User: What surface does this antibody Fv cover on its target, a DUF5678 domain-containing protein from the Microgenomates group?

Target: MTTKKKLSNYQYFLKADTSGYEGQWIAIADAKIVDHGRKADTVYYRVKKKYPGSDISLAKIPREGDLIYDLF

Starting Fv: VH: QVQLVQSGAEVKKPGASVKVSCKASGYTFTDHSLHWVRQAPGQGLEWMGTIDPDDGDTNYAQKFQGRVSMTRDTSTSTVYMELSSLRYEDTAVYYCARVRDLNYYIILTGGAFSFLYWGQGTLVTVSS VL: QSVLTQPASVSGSPGQSITISCTGTSSDVGLFNSVSWYQQHPGKAPKLMIYENSKRPSGVSSRFSGSKSGNTASLTISGLQAEDEADYYCFSSRISEPSVFGGGTKLTVL

A model of the two together, with the target as the first chain:
């Protein structure tokens, strides 16, 4: 069920090493980082094509000193 | 103010191709992807694909793979959608659209994009 | 295949509240899915009314509200007015290509 996979992506994200992705969007599918880039919709559709059966989670990784604006 | 202005209506025969343009203004053209959505008469909206104008990278809906080609011209801030091997069921209004600006540092729901900006639509009629 | 299901039509009288539903699987309209709603008058491009389940873009009346419970997203229009007569579409972007938009709901104001 996709709900379990989404919770797994979120649980993975909480523990993930995101160094090197500052200022970028990352895509998480099947509890691993699978892609990244500056434009969220571009990254999403690229990953959806590669992982059509997977739930995809996106996150923008802040740069040091960035304000955390909104988590949802 | 973001504006998307599309080319005029087209009438085509089955088997032909059509190329629809979408000229963007009011923002930095290469900073946002453009999407194409069509609507057959009396039917709902159908997403066709997207192009990243920065590098020309495209992603097409599986239904249109092999028949659709999206390109851009950064000097005129214009995106083109070409649909080939036209059939009667390709008769539709074709829209270009851009997503709203995203100001979140994290999105937990994958791909929750919303199209805030739309072109006026281009009617393509396929008839013999 | 996953399909976002909307009622074909809904009607109400001026001043009433109406609700339009959008139902899918948990993959389409689940806990973590984000739903948007579009209004379309005849001959016009769609207009974004609700994004991220319940948020309104600038310039959209507070008479429009969105919610999501279980695998169903809902658009509620309170204080119904003649100008609300239009087609309404839900959208979720994580779905297979054929089910990206709901089938649409025609709202008639009687």
């Amino acid at each position: 069920m996709t709900t379990k996979k989404k919770l797994s992506n979120y649980q993975y994200f909480l523990k993930a090493d995101t160094s090197g992705y500052e200022g970028q969007w990352i895509a998480i599918a099947d509890a691993k980082i699978v892609d990244h880039g500056r434009k969220a919709d571009t990254v999403y559709y690229r990953v959806k094509k590669k992982y059509p059966g997977s739930d995809i989670s996106l996150a923008k990784i802040p740069r040091e000193g960035d304000l955390i604006y909104d988590l949802f | 103010q973001v504006q998307l202005v599309q080319s005029g209506a087209e009438v085509k025969k089955p088997g032909a191709s059509v190329k629809v343009s979408c000229k963007a203004s009011g923002y930095t053209f290469t900073d946002h992807s453009l999407h194409w959505v069509r609507q057959a008469p009396g039917q709902g909206l159908e997403w066709m694909g997207t192009i990243d104008p920065d590098d020309g990278d495209t992603n097409y809906a599986q239904k249109f793979q092999g028949r659709v080609s999206m390109t851009r011209d950064t000097s005129t801030s214009t995106v083109y959608m070409e649909l080939s091997s036209l059939r009667y069921e390709d008769t539709a209004v074709y829209y270009c659209a851009r997503v709203r600006d995203l100001n979140y540092y994290i999105i937990l729901t994958g791909g929750a994009f919303s199209f805030l900006y739309w072109g006026q639509g281009t009617l393509v009629t396929v008839s013999s | 295949q996953s399909v976002l299901t909307q009622p074909a039509s809904v009607s109400g009288s001026p001043g009433q509240s109406i609700t339009i539903s959008c139902t899918g699987t948990s993959s389409d309209v689940g806990l973590f899915n984000s739903v948007s709603w579009y209004q379309q008058h005849p001959g016009k491009a769609p207009k974004l009314m609700i994004y991220e389940n319940s948020k309104r873009p600038s310039g959209v009346s507070s008479r429009f509200s969105g919610s999501k419970s279980g695998n169903t997203a809902s658009l509620t229009i309170s204080g119904l007015q003649a100008e609300d007569e239009a087609d309404y579409y839900c959208f979720s972007s994580r779905i297979s290509e054929p089910s990206v938009f709901g089938g649409g709901t025609k709202l008639t104001v009687l």

Expert: It covers a helix and neighboring strands. Heavy-chain CDR-H1 and CDR-H2 meet the target's Arg38 to Arg46, while CDR-H3 reaches across to its Trp25, Ile56 and Leu58. Numbering runs sequentially along each chain. All structures and outcomes here are computational estimates, with nothing measured.

User: How does heavy-chain Ile106Leu/Gly111Leu/Phe113Ser fare?

Expert: In CDR-H3, Ile106 rests on target Leu71, Gly111 grazes Tyr44, and Phe113 nestles among Ala40, Asp41, Tyr44, Tyr45 and Leu58. The candidate ranks worse, with no reliable pose. Losing the well-packed ring is a plausible cause, though not isolated.

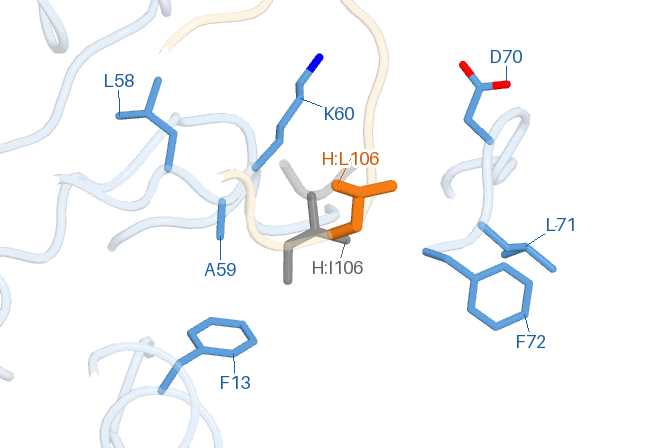
Heavy-chain Ile106Leu near target Leu71 and Phe72, with the old side chain gray, the new one orange and the target blue. In every panel, a dashed line is a polar contact in that particular model; some don't hold up in repeat predictions, and the text doesn't count them.

User: What about heavy-chain Ile106Pro with light-chain Ser27Asn?

Expert: Ile106 contacts target Leu71, and Ser27 hydrogen-bonds to target Thr2. The ranking is essentially unchanged. Proline only brushes target Phe13, Ala59 and Lys60, and asparagine Asp55, so neither original contact seems essential. The parent sequence stays.

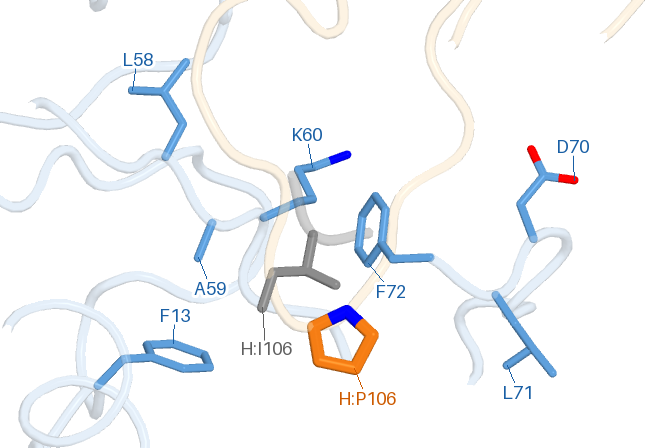
Heavy-chain Ile106Pro beside target Phe13, Ala59 and Lys60.

User: And heavy-chain Ser33Arg/Asn103Gly/Gly110Leu?

Expert: Ser33 hydrogen-bonds to target Thr42, Asn103 has no stable partner, and Gly110 pairs backbones with target Ile56. Predicted binding is weaker, and the pose is unresolved. Arginine may be too large for serine's place.

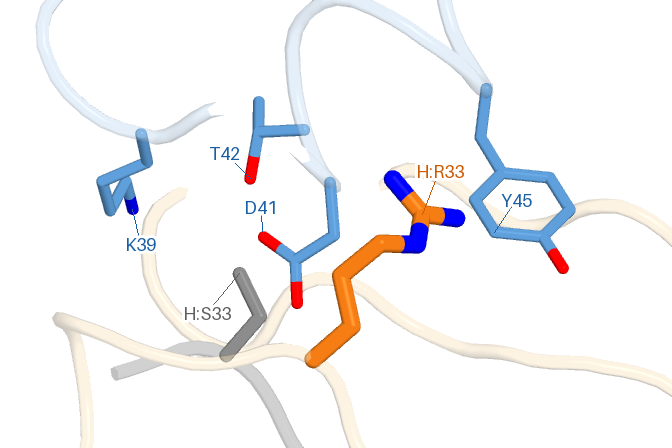
Heavy-chain Ser33Arg near target Lys39, Asp41 and Thr42.

User: What does heavy-chain Asp52Glu/Tyr105Asp do?

Expert: Asp52 salt-bridges target Lys39 and touches Thr42, while Tyr105 lies against target Pro62, Asp66 and Ile68. The calculation disfavors the pair and yields no dependable pose. The longer acid may fit poorly, or aspartate may fail to replace the ring's packing.

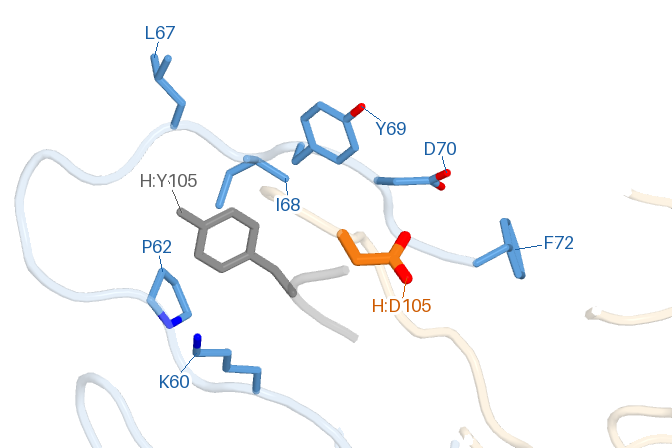
Heavy-chain Tyr105Asp laid onto the parent's pose, near target Pro62 and Ile68.

User: How about heavy-chain Asp54Glu/Asp57Glu?

Expert: These CDR-H2 acids form salt bridges with target Arg38 and Arg46, respectively. The candidate ranks better and becomes the parent sequence. Glu54 reaches both Arg38 and Lys39, and Glu57 adds packing to its Arg46 bridge. The extra methylene probably brings each charge within easier reach.

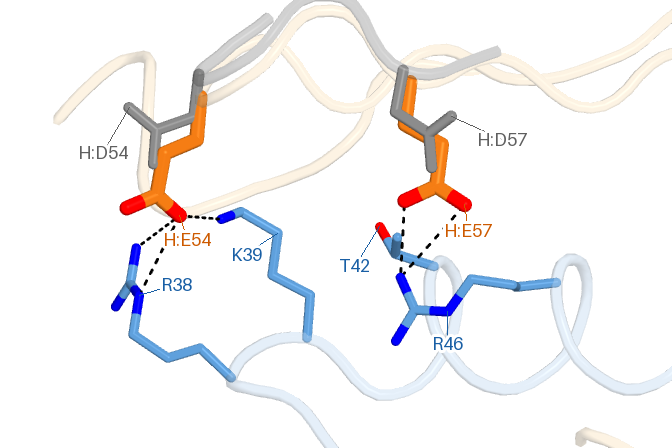
Heavy-chain Asp54Glu/Asp57Glu with target Arg38, Lys39 and Arg46.

User: And heavy-chain Ile107Phe with light-chain Ser26His?

Expert: Ile107 leans on target Phe13, and Ser26 makes no lasting contact. This is a better predicted binder, so both substitutions carry forward. Phe107 spreads across target Asn9, Tyr10, Phe13 and Ser57, although heavy-chain His35 loses packing on target Asp41. His26 remains unengaged, making the broader ring the likelier contributor.

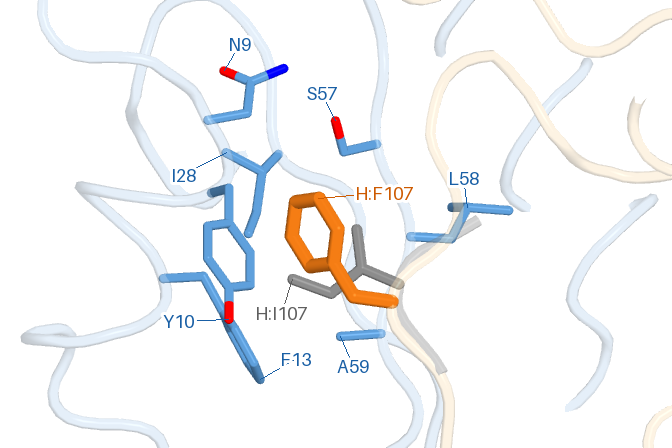
Heavy-chain Ile107Phe among target Asn9, Tyr10, Phe13 and Ser57.

User: What happens with heavy-chain Phe113Tyr and light-chain Phe32Met?

Expert: Phe113 now sits against target Ala40, Asp41, Tyr44 and Leu58, and Phe32 skims target Asp55. Predicted binding is far weaker. Tyr113 hydrogen-bonds to target Tyr45 but leaves Ala40 and Leu58, while Met32 finds no partner. The hydroxyl may push the ring out of its niche.

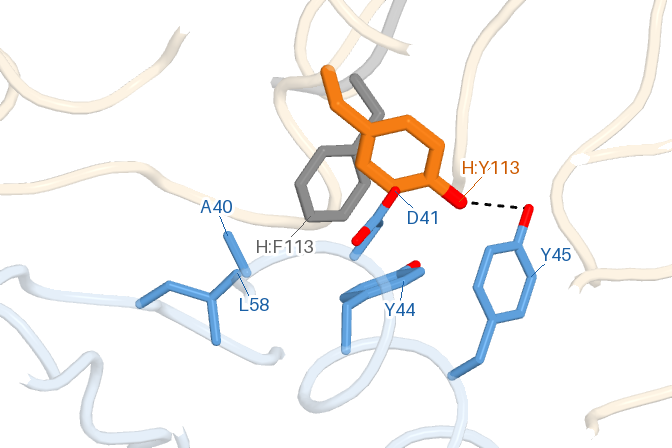
Heavy-chain Phe113Tyr among target Ala40, Asp41, Tyr44, Tyr45 and Leu58.

User: And heavy-chain Tyr105Leu/Gly110Trp/Phe113Val?

Expert: Tyr105 now covers target Lys60, Ile61 and Pro62, Gly110's backbone bonds to Tyr44 and Ile56, and Phe113 fills its niche. The candidate is inferior by the score. Leu105 hardly reaches the target, Trp110 trades those bonds for packing, and Val113 touches only target Tyr45. Any of these losses could matter.

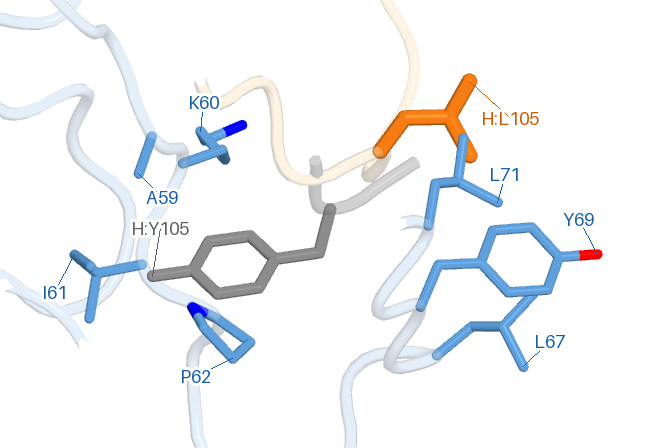
Heavy-chain Tyr105Leu near target Lys60, Ile61 and Pro62.

User: How does heavy-chain Glu57Leu with light-chain Ser93Met compare?

Expert: Glu57 pairs with target Arg46, and CDR-L3 Ser93 touches target Tyr44. This ranks far worse. Leu57 loses contact, while Met93 meets target Tyr44 and Tyr45. The added packing apparently cannot replace the salt bridge, or methionine itself crowds the helix.

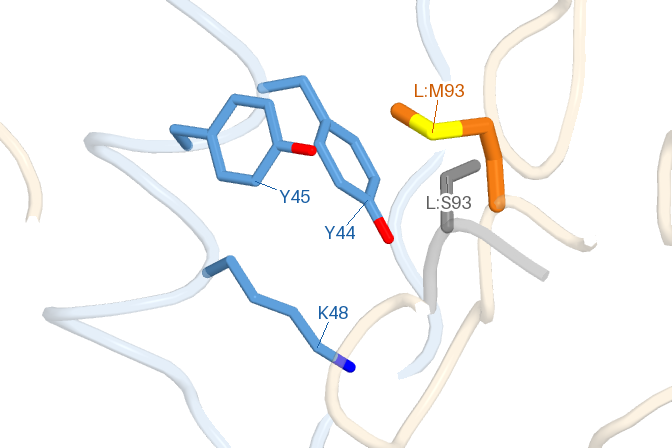
Light-chain Ser93Met beside target Tyr44, Tyr45 and Lys48.

User: What about heavy-chain Glu54Trp/Leu108Val/Gly111Phe?

Expert: Glu54 bridges to target Lys39, Leu108 packs against Trp25 and pairs backbones with Leu58, and Gly111 grazes Tyr44 and Ile56. The calculation strongly disfavors this candidate, leaving its pose uncertain. Lost charge, reduced packing and crowding at glycine's place are all possible causes.

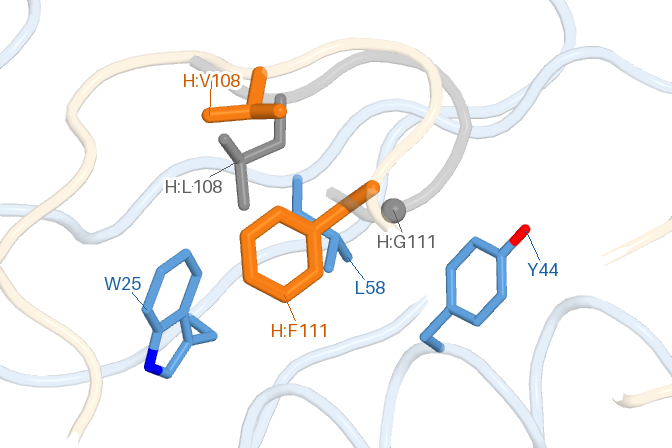
Heavy-chain Leu108Val/Gly111Phe near target Trp25, Tyr44 and Leu58.

User: And heavy-chain His32Glu/Phe113Arg with light-chain Leu31Asp?

Expert: His32 brushes target Lys39, Phe113 occupies its niche by target Leu58, and Leu31 has no steady partner. The result is a much poorer predicted binder without a trustworthy pose. Arginine's charge probably suits that largely nonpolar niche badly.

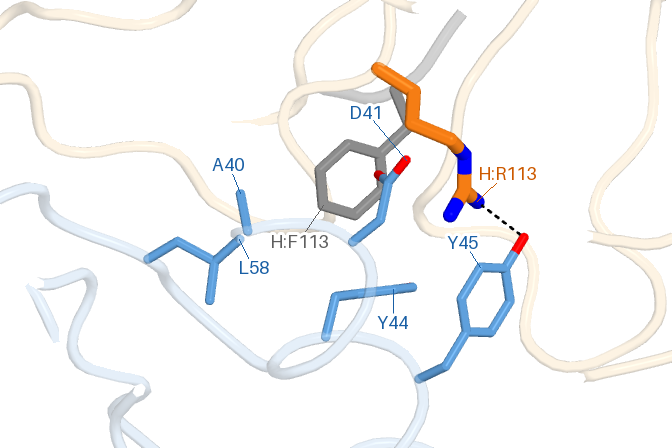
Heavy-chain Phe113Arg near target Ala40, Asp41, Tyr44 and Leu58.

User: What comes of heavy-chain His32Ser/Gly110Asp?

Expert: His32 lightly touches target Lys39, and Gly110 bonds to target Tyr44 and Ile56. The score is about level, so the parent sequence stays. Ser32 still grazes Lys39, and Asp110 bonds to both of glycine's partners. Position 110 seems to tolerate a side chain that preserves those bonds.

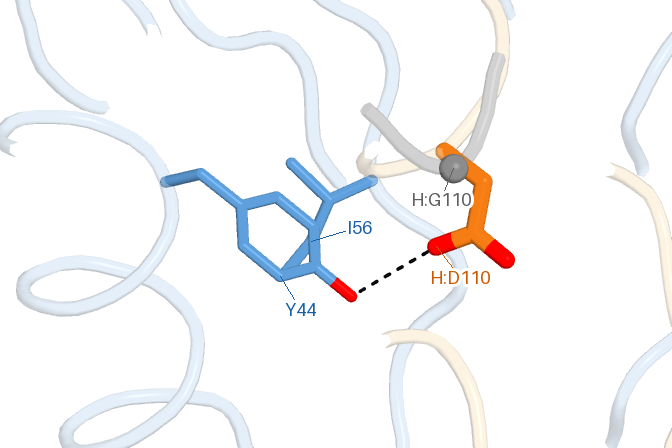
Heavy-chain Gly110Asp with target Tyr44 and Ile56.

User: And heavy-chain Asp52Ser/Glu57Ser?

Expert: Asp52 holds target Lys39 and Thr42, and Glu57 holds Arg46. Predicted binding weakens. Neither serine keeps a contact, and heavy-chain Thr30, Ser33 and His35 lose their hydrogen bonds as Asp31 and His32 engage instead. The acids probably hold the neighboring loop in register too.

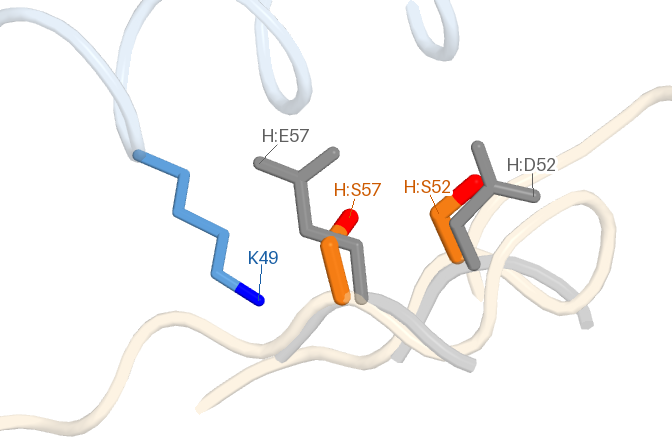
Heavy-chain Asp52Ser/Glu57Ser with target Lys49, the old binder laid onto the new pose.

User: How about heavy-chain Ser33Lys with light-chain His26Phe?

Expert: Ser33 bonds to target Thr42, whereas His26 has no regular contact. The candidate is far inferior by the score, and no convincing pose emerges. Like arginine, lysine may be too long here, with its charge close to target Lys39.

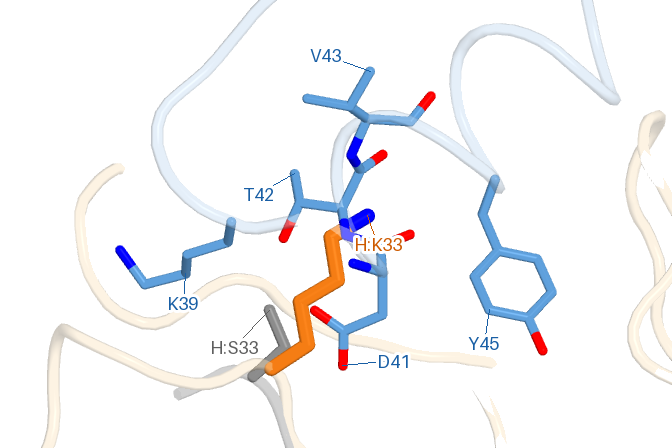
Heavy-chain Ser33Lys laid onto the parent's pose, near target Lys39, Asp41 and Thr42.

User: And heavy-chain Ser33Ile/Asp52Pro with light-chain Leu31Phe?

Expert: Ser33 and Asp52 both hydrogen-bond to target Thr42, Asp52 also bridges to Lys39, and Leu31 is unengaged. This ranks much worse, with no settled pose. Neither isoleucine nor proline has a side chain able to make those bonds, which may explain it.

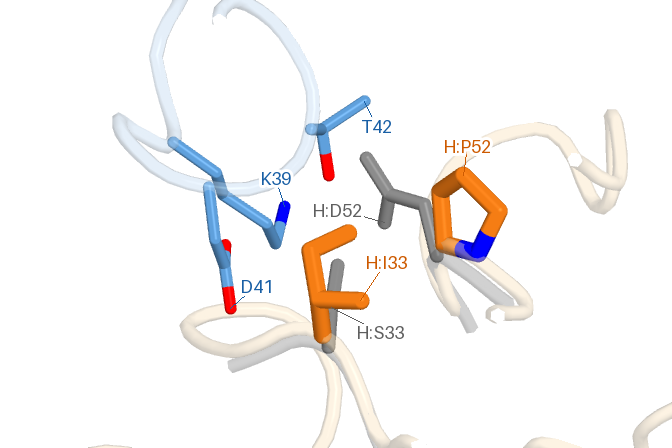
Heavy-chain Ser33Ile/Asp52Pro laid onto the parent's pose, near target Lys39 and Thr42.

User: What does heavy-chain His35Glu/Tyr104Lys do?

Expert: His35 bonds to target Asp41 and rests on Tyr45, while Tyr104 contacts target Tyr69. The calculation disfavors it. Glu35 sits close to the like-charged Asp41, and Lys104 only skims target Asp70. Repulsion in place of a hydrogen bond is a likely cost.

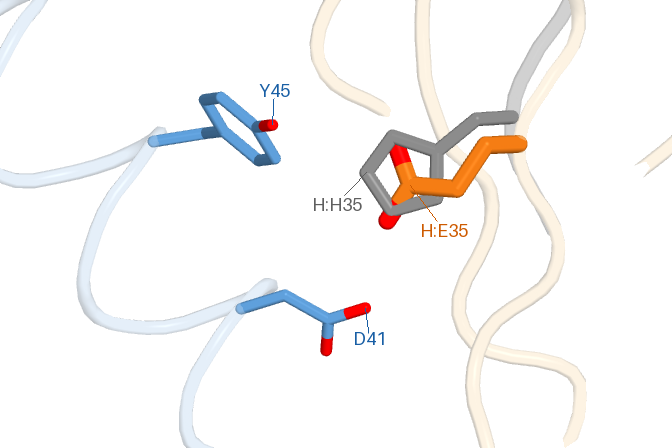
Heavy-chain His35Glu beside target Asp41 and Tyr45.

User: And heavy-chain Tyr104Pro/Leu108Tyr with light-chain Arg94Thr?

Expert: Tyr104 contacts target Tyr69, Leu108 meets Trp25 and Leu58, and Arg94 grazes Tyr44 and Lys48. Predicted binding is far stronger, and all three carry forward. Pro104 packs against target Lys60. Tyr108 keeps leucine's contacts and adds target Phe72, while Thr94's backbone bonds to target Lys48. Heavy-chain Tyr105 also pairs backbones with target Asp70, and Phe107 reaches Ile28. Proline may shape the loop for wider aromatic packing, and threonine removes a positive charge near lysine, but their shares cannot be separated.

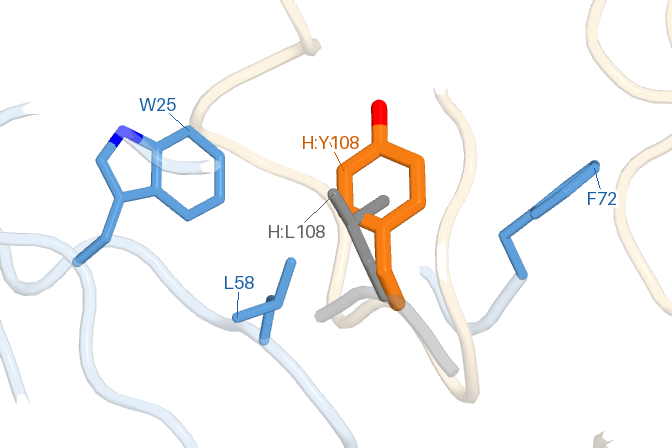
Heavy-chain Leu108Tyr with target Trp25, Leu58 and Phe72.

User: Which design is best overall?

Expert: That candidate, which ranks far better than the start and has a confidently modelled interface. It carries heavy-chain Asp54Glu/Asp57Glu/Tyr104Pro/Ile107Phe/Leu108Tyr and light-chain Ser26His/Arg94Thr.

Final Fv: VH: QVQLVQSGAEVKKPGASVKVSCKASGYTFTDHSLHWVRQAPGQGLEWMGTIDPEDGETNYAQKFQGRVSMTRDTSTSTVYMELSSLRYEDTAVYYCARVRDLNPYIFYTGGAFSFLYWGQGTLVTVSS VL: QSVLTQPASVSGSPGQSITISCTGTHSDVGLFNSVSWYQQHPGKAPKLMIYENSKRPSGVSSRFSGSKSGNTASLTISGLQAEDEADYYCFSSTISEPSVFGGGTKLTVL

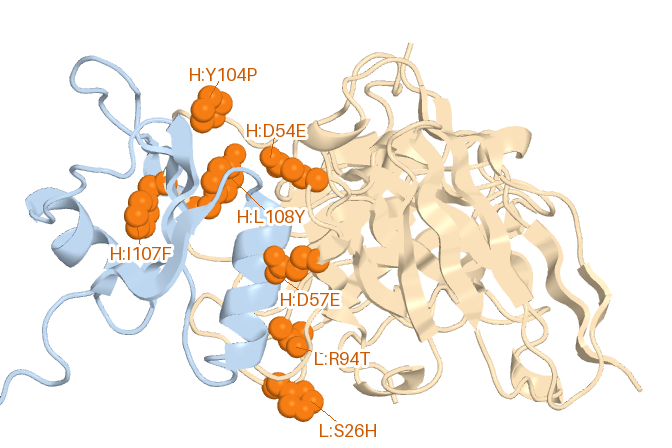
The final complex, with the target pale blue, the binder pale orange and the changed side chains as orange spheres.

User: So what does this target want from a binder?

Expert: The predictions favor acids facing its Arg38, Lys39 and Arg46: heavy-chain Asp52, Glu54 and Glu57. Heavy-chain Ser33 and His35 supply hydrogen bonds to target Thr42 and Asp41.

In CDR-H3, they favor aromatic rings: Phe107 by target Tyr10 and Phe13, Tyr108 by Trp25 and Phe72, and Phe113 between the helix and Leu58. That loop also pairs backbones with target Ile56, Leu58, Asp70 and Phe72, while light-chain Ser93 and Thr94 bond to target Tyr44 and Lys48.

They argue against bulk at heavy-chain 33, 110 or 111, an acid at 35, stripping CDR-H2's charges, or replacing Phe113, even with tyrosine. Since substitutions always come in groups, each single-position preference remains an inference.